# An antibody Fv against a DUF2528 family protein

The target is a DUF2528 family protein from Pseudomonadota.

Target sequence: MSNIKTYAVKATWFNDAEVTLQVDLDLLTTELATEINTFWSSADSRLAAEDDDVVRAVIRMFGARAISLAMEQGGWDFSNQAYVVGLRTAQEVIDSYGEGWPNAKDLGISVIHAAAESVGFDDVELEAA

Starting Fv, with VH and VL each numbered sequentially: VH: QVQLQESGPGLVKPSQTLSLTCSFSGFSFDDDGAGVGWIRQPSGKGLEWLAHIDWNDEKLYNPSLKSRLTISKDTSKNQVSLKITSVTAADTAVYFCAHVLASYLVFDYWGQGTLVTVSS VL: DIQMTQSTSSLSASVGDRVTITCRASQSVDAYLNWYQQKPGKAVKLLIYYADSLESGVPSRFSGSGSGTDYTLTISSLQQEDFATYFCQQIWDFPLTFGQGTKLEIK

Computed backbone of the complex, before any changes:
């Protein structure tokens, strides 16, 4: 486990939703990242956005999905269970895609922190358009 | 290069508090995802996970010992401390500290261990 | 707690032999399992993580396999330096638990 890097993926809207990912770069190789990126539409746009670094493009794509999933599930709580479920949480993100991603243990991405809140009834206002 | 070294008292009397220190280099708690865990091994027996602490100061304890364990870190000194209260002969063991990446739970670098004997 | 059982506590083999060490979990751990090597007076060494991923710097004669509750560590051609005790560890749920160890003795 000597080639581990940490990445923060942050939403740019007012809630400051974010996830922190640990990535094993001996598992998430350029070859694997290319397979994942080219499976999904807009591969060239994601690659260009990360200066042709396909590993970063895949990590960013994963993080964006993780934020969306966390918000759908009412937010994520990273108390004591976060350490045990880091790869389990990553597996939930992968499962939300249905296909195009390897198993979490083979992907090398784990979730170590998340700050993503759901939007409740009291967080919104109704206005006639 | 990641290195860890345990230090402890060697001999502790029953009912006293056992204090252990893990000093490490090659990583820091300023790095997201860093963690240090404690594992012990009684003579001729298997390994028992005790506790770990991460960069975010999140602490996890083995439930069978939780009431007696306290783990803490000193980020500026690159040290982790473990205290075990009310020790008995059952606490005689070699004590290891090890690096862990918090969400992977892989103990990839270990210290050499330090023997602690609980005896009158 | 998830109990990890290594049914063989001691195993003797010759240099060049293929050796298999087994580990059984009391419930499925879904490949969330590591293998470690322990030699007297030395720091414990990680060999295999996530059931089948070889740690950097570990010789390719070491391999891991298994799923569900049943896992194996294989040494394809035993070398003299492989005399050690081998432990499995599950990382599926807390408390993290280890097998009791298999001591490998070289004839």
């Amino acid at each position: 486990m000597s080639n581990i890097k940490t990445y923060a993926v942050k939403a740019t809207w007012f809630n400051d939703a974010e996830v922190t990912l640990q990535v094993d770069l001996d598992l998430l190789t350029t070859e694997l990242a290319t397979e994942i990126n080219t499976f999904w539409s807009s591969a060239d746009s994601r690659l260009a956005a990360e200066d042709d670094d396909v590993v970063r493009a895949v990590i960013r794509m994963f993080g964006a999905r993780a934020i969306s999933l966390a918000m759908e599930q009412g937010g994520w709580d990273f108390s004591n269970q976060a350490y045990v479920v880091g790869l389990r949480t990553a597996q939930e993100v992968i499962d939300s895609y249905g296909e195009g991603w390897p198993n979490a243990k083979d992907l090398g991405i784990s979730v170590i922190h998340a700050a993503a809140e759901s939007v409740g009834f009291d967080d919104v206002e109704l206005e006639a358009a | 290069q990641v290195q860890l070294q345990e230090s402890g008292p060697g001999l502790v009397k029953p009912s006293q508090t056992l204090s252990l220190t893990c000093s490490f280099s090659g990583f820091s708690f300023d790095d997201d995802g860093a963690g240090v865990g404690w594992i012990r091994q009684p003579s001729g027996k298997g390994l028992e996970w005790l506790a770990h602490i991460d960069w975010n100061d999140e602490k996890l304890y083995n439930p069978s010992l939780k009431s007696r364990l306290t783990i803490s870190k000193d980020t500026s000194k690159n040290q982790v401390s473990l205290k075990i209260t009310s020790v008995t002969a059952a606490d005689t063991a070699v004590y290891f500290c090890a690096h862990v990446l918090a969400s992977y739970l892989v103990f990839d670098y270990w210290g050499q261990g330090t023997l602690v004997t609980v005896s009158s | 707690d998830i109990q990890m059982t290594q049914s063989t506590s001691s195993l003797s083999a010759s240099v060049g032999d293929r050796v298999t060490i087994t580990c059984r979990a009391s419930q499925s751990v879904d490949a969330y399992l590591n293998w470690y090597q322990q030699k007297p007076g030395k720091a414990v060494k990680l060999l295999i993580y996530y059931a089948d991923s070889l740690e950097s710097g570990v010789p390719s004669r070491f391999s891991g396999s298994g799923s569900g509750t049943d896992y194996t560590l294989t040494i394809s051609s035993l070398q003299q330096e492989d005399f050690a005790t081998y432990f499995c560890q599950q990382i599926w749920d807390f408390p993290l638990t280890f097998g009791q160890g298999t001591k490998l003795e070289i004839k």

All structures and binding outcomes here are computed predictions, not laboratory measurements.

## Variant 1

Tyrosine goes in place of VH Gly33, whose backbone hydrogen-bonds to target Gln22. Glycine goes in place of VH Tyr104, which lies against target Met1 and Gln22 and hydrogen-bonds to the target's backbone.

As a result, predicted affinity is neither gained nor lost, and the starting design remains the incumbent, the best so far. VH Tyr33 meets target Thr6, Thr20 and Ile112, while VH Gly104 makes little contact. New packing may offset the lost ring.

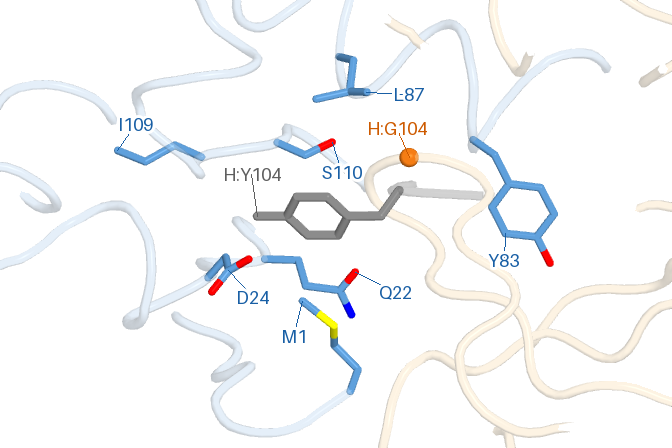
Glycine (orange) in place of VH Tyr104 (gray), with target Met1, Gln22 and Asp24 (blue). These views use one predicted model apiece and draw its polar contacts as dashes; the text counts only contacts that most of the models share.

## Variant 2

This variant has phenylalanine in place of VH Trp55, which contacts target Ile112, and tyrosine in place of VL Phe94, which contacts target Tyr83 and Val84.

Here the mutations keep predicted binding steady, and the incumbent stays. VH Phe55 still reaches target Ile112, and VL Tyr94 retains target Val84, suggesting that these aromatic rings can largely do the same jobs.

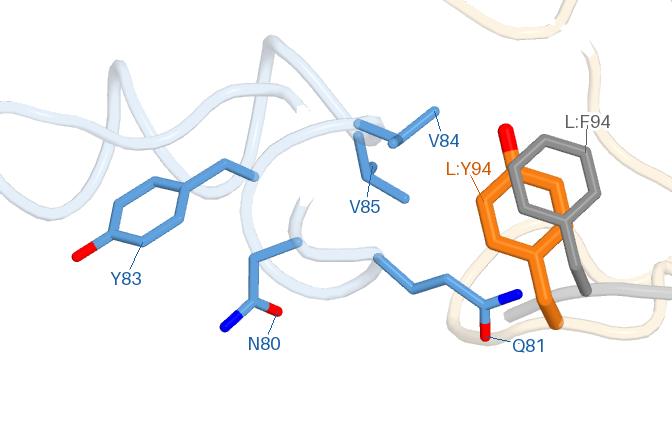
Tyrosine in place of VL Phe94, with target Tyr83, Val84 and Val85.

## Variant 3

Lysine goes in place of VH Gly33, and arginine in place of VH Ser103. Both old residues hydrogen-bond to target Gln22, the serine also to target Ser110.

The complex is likely looser than with the incumbent. Neither new residue can be placed reliably. Long, positively charged side chains may be hard to accommodate against these uncharged strand residues.

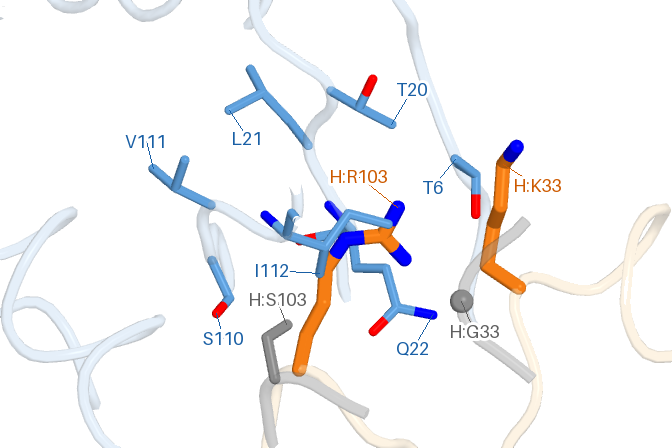
Arginine in place of VH Ser103 and lysine in place of VH Gly33, overlaid on the earlier pose with target Thr6, Gln22 and Ser110.

## Variant 4

Glycine goes in place of VH Asp54, which touches and hydrogen-bonds to target Tyr83, and aspartate in place of VH Glu58, which grazes target Phe78.

With these mutations, affinity will probably stay put, so neither is kept. VH Gly54 has no lasting contact, and VH Asp58 remains peripheral. The lost hydrogen bond appears dispensable, perhaps because water can satisfy the same groups.

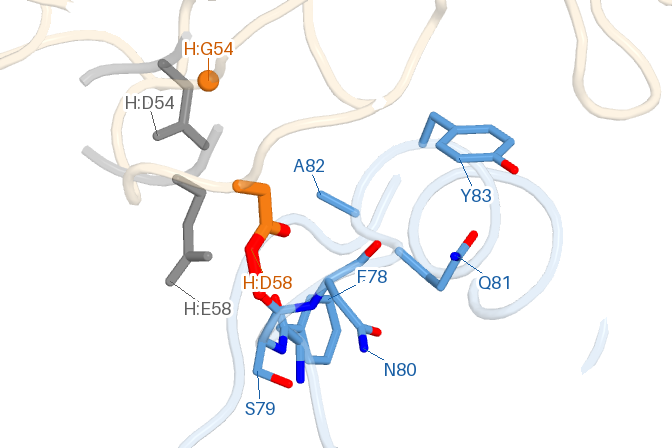
Aspartate in place of VH Glu58 and glycine in place of VH Asp54, with target Phe78 and Tyr83.

## Variant 5

Isoleucine stands in place of VL Asp52, which sits near the similarly charged target Asp106. Tyrosine again goes in place of VL Phe94, the neighbor of target Tyr83 and Val84.

As a result, predicted affinity is lost, and the incumbent holds. The modelled arrangement is too uncertain to explain why. The tyrosine is tolerated in variant 2, so suspicion falls on the isoleucine or the combination, despite the removal of an apparent repulsion.

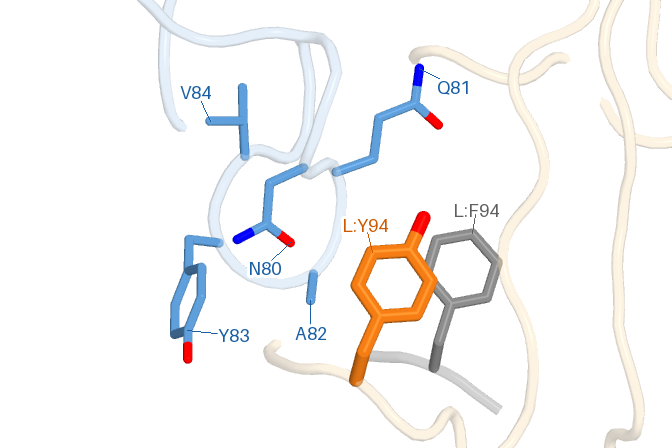
Tyrosine in place of VL Phe94, with target Ala82, Tyr83 and Val84.

## Variant 6

This variant puts leucine in place of VH Gly33, whose backbone bonds to target Gln22, and asparagine in place of VH Leu60, which rests on target Tyr83.

Here the pair lowers predicted binding and is dropped. No dependable contacts emerge for either residue. Bulk at VH position 33 is an incomplete explanation, since the larger tyrosine fits in variant 1.

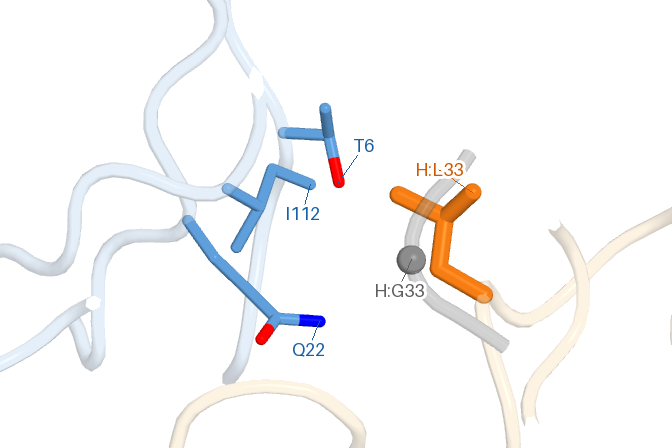
Leucine in place of VH Gly33, with target Thr6, Gln22 and Ile112.

## Variant 7

Valine goes in place of VH Ser103, the hydrogen-bond partner of target Gln22 and Ser110. Phenylalanine goes in place of VL Tyr49, a framework residue that touches target Met1 and hydrogen-bonds to target Asp24.

The complex is likely no tighter or looser than with the incumbent, which stays. The binder shifts, and VH Val103 lies against target Ile4 and Gln22, while VL Phe49 has no stable partner. Nonpolar packing may compensate for the missing hydroxyls.

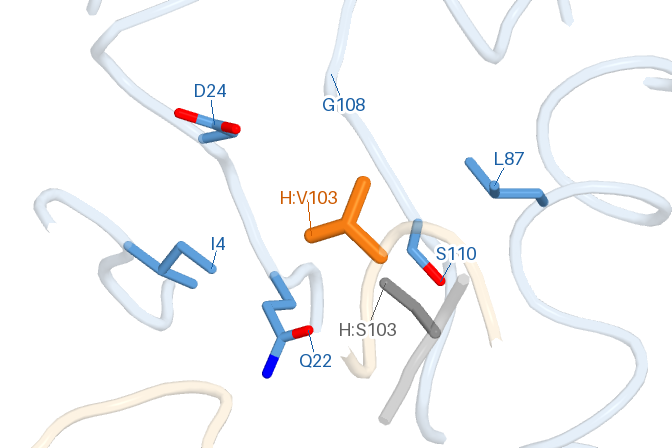
Valine in place of VH Ser103, with the old binder overlaid on the new pose beside target Ile4, Gln22 and Ser110.

## Variant 8

The mutations are leucine in place of VH Glu58, which skims target Phe78, and arginine in place of VH Ser103, which bonds to target Gln22 and Ser110.

With this pair, affinity will probably decrease, so the incumbent stands. Both residues' positions are uncertain. The arginine also appears in variant 3, which suggests crowding or an unwelcome charge, although it is never tested alone.

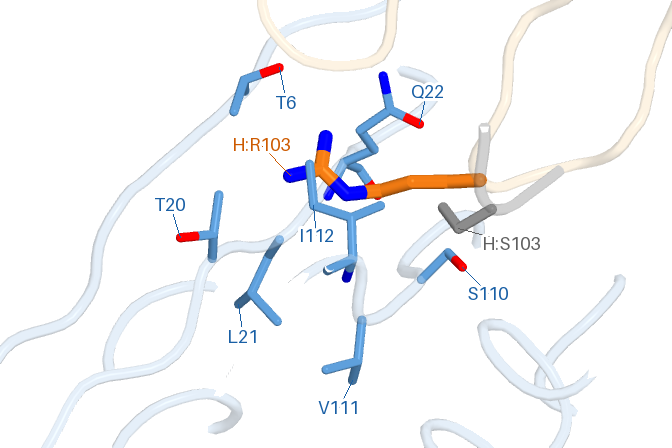
Arginine in place of VH Ser103, overlaid on the earlier pose with target Gln22, Ser110 and Ile112.

## Variant 9

Threonine goes in place of VL Tyr32, and glutamate in place of VL Tyr50. Both rings lean on Leu87 in a target helix, and VL Tyr50 also meets target Lys105.

These mutations cost predicted affinity and are discarded. The model offers no trustworthy geometry, but smaller, polar side chains plausibly cover the hydrophobic leucine less well than rings do.

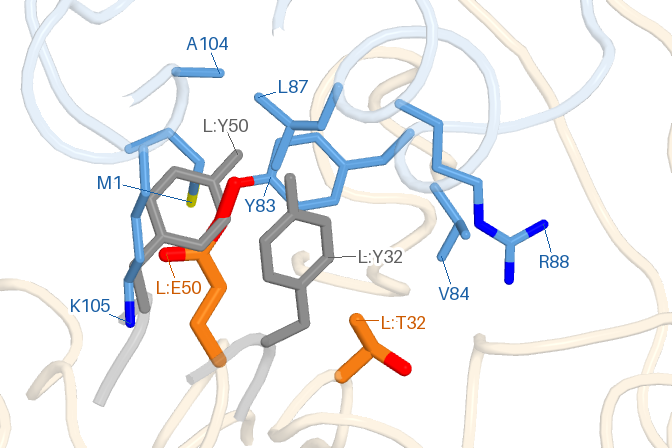
Glutamate in place of VL Tyr50 and threonine in place of VL Tyr32, with target Leu87 and Lys105.

## Variant 10

Methionine goes in place of VL Tyr32, which covers target Leu87. Glutamine goes in place of VL Trp92, which lies against target Arg88 and bonds to it through the backbone.

Here the mutations lower expected binding, leaving the incumbent unchanged. Their contacts cannot be read with confidence. Flexible side chains may substitute poorly for the flat aromatic faces that suit leucine and arginine.

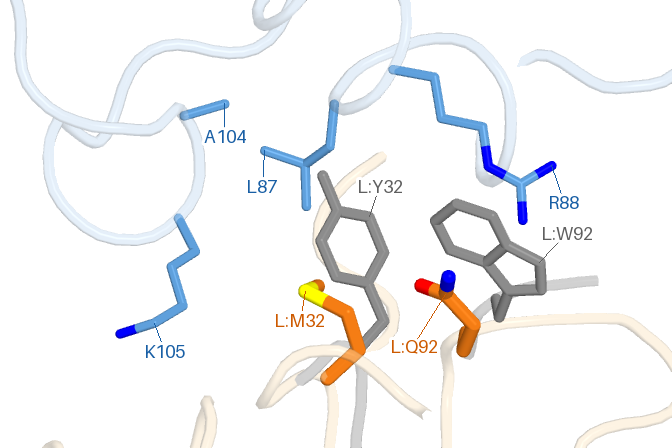
Methionine in place of VL Tyr32 and glutamine in place of VL Trp92, with target Leu87 and Arg88.

## Variant 11

This variant has asparagine in place of VH Glu58, which grazes target Phe78, and leucine in place of VH Ala102, which touches target Tyr83.

The complex is likely far tighter, and this variant becomes the incumbent. VH Leu102 settles against target Ile112, while VH Asn58 stays marginal. Elsewhere, VH Trp55 reaches target Thr20, VH Asn56 hydrogen-bonds to target His113, and VH Leu105 meets target Val85, though some contacts with target Met1, Gln22 and Asp24 lapse. Better hydrophobic packing is a plausible cause, but neither mutation is isolated.

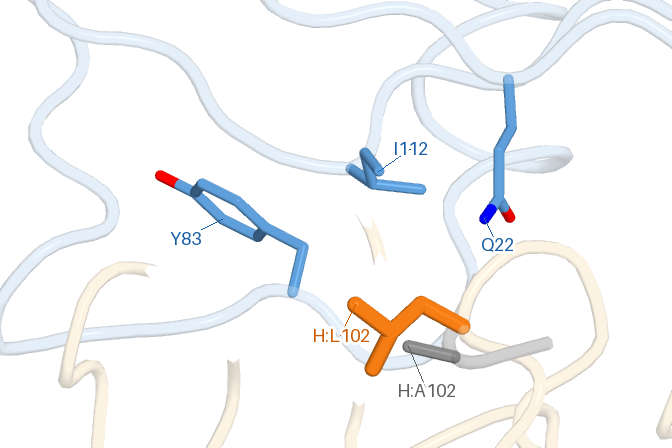
Leucine in place of VH Ala102, with target Gln22, Tyr83 and Ile112.

## Variant 12

Methionine goes in place of VH Gly33, which now only brushes target Thr6, Gln22 and Ile112, and valine in place of VH Leu60, currently without a steady partner.

With these mutations, affinity will probably fall, so neither is kept. VH Met33 touches target Thr6 and VH Val60 touches target Gln81. However, VH Asp32 loses its backbone bond to target Thr6, and VL Tyr49 and VL Glu55 lose contacts with target Met1. Those losses may outweigh the additions.

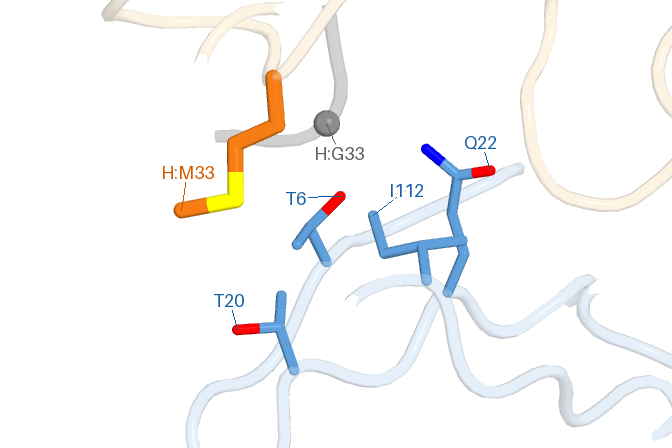
Methionine in place of VH Gly33, with target Thr6, Gln22 and Ile112.

## Variant 13

Within CDR-H3, phenylalanine goes in place of VH Leu101, which contacts target Met1 and Ile4, and glycine in place of VH Ser103, which hydrogen-bonds to target Gln22 and Ser110.

As a result, predicted affinity is gained, and both mutations join the incumbent. VH Phe101 spans target Met1, Ile4 and Gln22, while VH Gly103 bonds to both of the serine's partners through its backbone. VH Val106 regains target Met1. A broader ring and a smaller neighbor may let the loop sit closer.

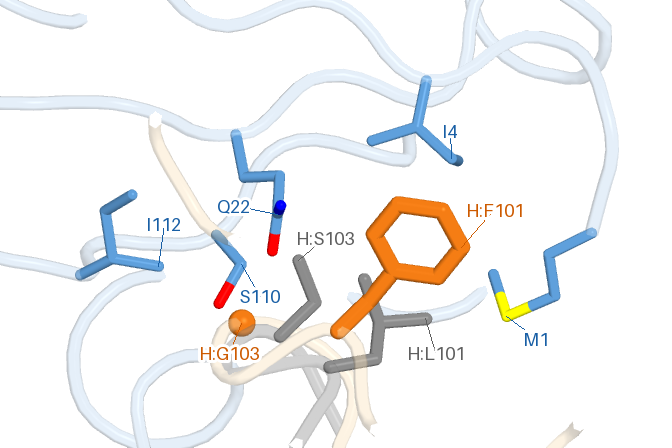
Glycine in place of VH Ser103 and phenylalanine in place of VH Leu101, with target Met1, Ile4, Gln22 and Ser110.

## Variant 14

Methionine goes in place of VH Phe101, which covers target Met1, Ile4 and Gln22, and isoleucine in place of VH Asp108, which scarcely reaches target Met1.

Here the pair keeps modelled binding steady and is not carried forward. VH Met101 retains only target Ile4, but VH Ile108 and VL Glu55 now press against target Met1. Packing seems to be redistributed with little net change.

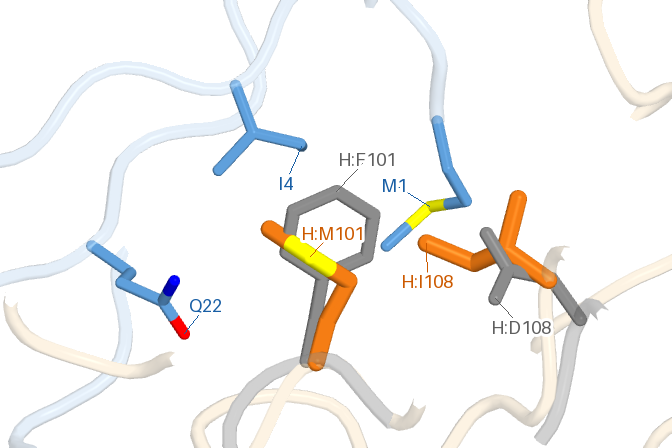
Methionine in place of VH Phe101 and isoleucine in place of VH Asp108, with target Met1, Ile4 and Gln22.

## Variant 15

Lysine goes in place of VL Tyr32, now against target Leu87 and Arg88, and tyrosine in place of VL Trp92, which touches and hydrogen-bonds to that arginine.

The complex is likely looser than with the incumbent, which stays. VL Lys32 still reaches target Leu87, but VL Tyr92 only skims target Val84 and Arg88. The likely cost is lost contact with the arginine, which the lysine's charge may also repel.

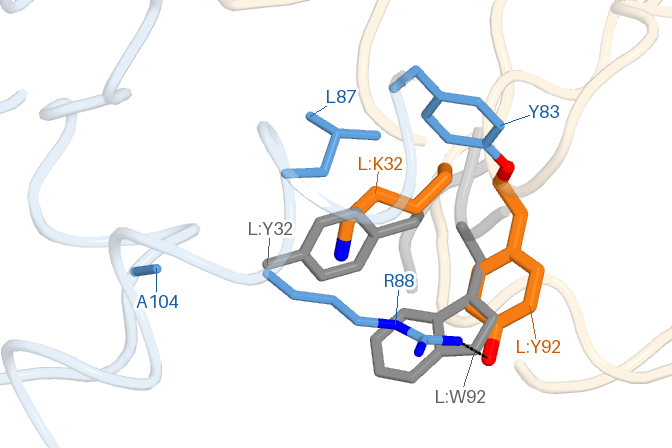
Lysine in place of VL Tyr32 and tyrosine in place of VL Trp92, with target Leu87 and Arg88.

## Variant 16

Lysine goes in place of VH Asn58, which brushes target His113. Leucine goes in place of VH Tyr104, which contacts target Met1, Ile4, Gln22, Leu87 and Ser110 and hydrogen-bonds to the target's backbone.

With these mutations, affinity will probably increase, and this variant becomes the incumbent. VH Lys58 hydrogen-bonds to the backbone of target Gln81. VH Leu104 keeps target Ile4 and Gln22, bonding to the latter through its own backbone. VL Tyr49 regains target Asp24 and VL Tyr50 reaches target Leu27, although VL Asp52 again approaches target Asp106. The lysine's reach, a better fit around the leucine, or both may be responsible.

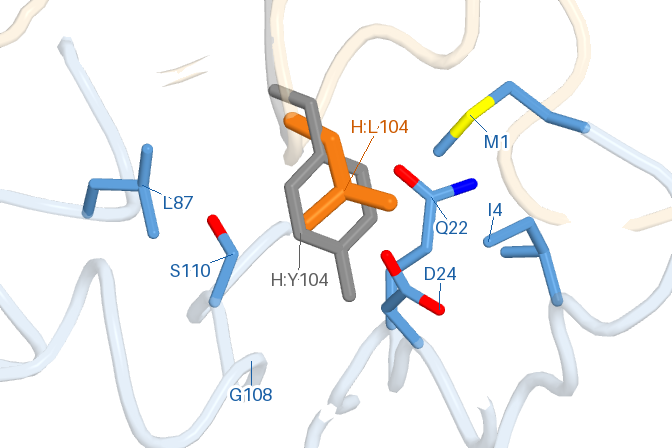
Leucine in place of VH Tyr104, with target Ile4, Gln22 and Asp24.

## The resulting design

Variant 16 is the best overall, predicted to bind far better than the start, with moderate confidence in its interface. It carries lysine in place of VH Glu58, phenylalanine in place of VH Leu101, leucine in place of VH Ala102, glycine in place of VH Ser103 and leucine in place of VH Tyr104.

Final sequence: VH: QVQLQESGPGLVKPSQTLSLTCSFSGFSFDDDGAGVGWIRQPSGKGLEWLAHIDWNDKKLYNPSLKSRLTISKDTSKNQVSLKITSVTAADTAVYFCAHVFLGLLVFDYWGQGTLVTVSS VL: DIQMTQSTSSLSASVGDRVTITCRASQSVDAYLNWYQQKPGKAVKLLIYYADSLESGVPSRFSGSGSGTDYTLTISSLQQEDFATYFCQQIWDFPLTFGQGTKLEIK

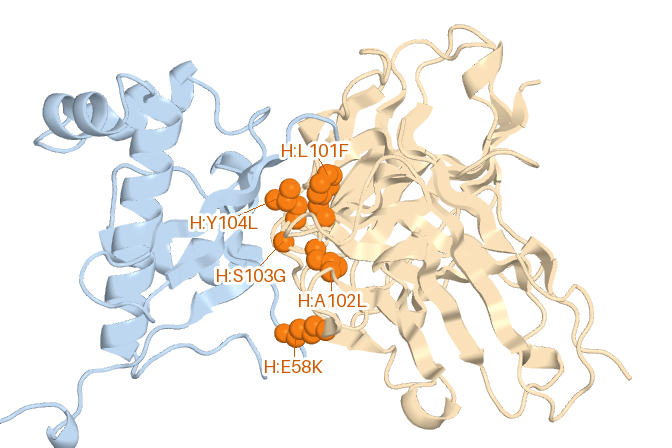
The final complex, with the target pale blue, the binder pale orange and side chains that differ from the start as orange spheres.

## What this target wants from a binder

The predictions favor a hydrophobic CDR-H3 over target Met1 and Ile4, with backbone hydrogen bonds to target Gln22 and Ser110. The preferred combination is VH Phe101, Leu102, Gly103 and Leu104, although VH Leu102 shows no clear contact in the final model. At VH position 58, a long hydrogen-bond donor can reach target Gln81.

They also favor keeping aromatic residues against the target's helices: VL Tyr32 and VL Tyr50 on target Leu87, and VL Trp92 on target Arg88, which also forms a salt bridge with VL Asp93.

They disfavor replacing those rings, arginine at VH position 103, and lysine, leucine or methionine at VH position 33. Because the mutations come in pairs, each preference for a single position remains an inference.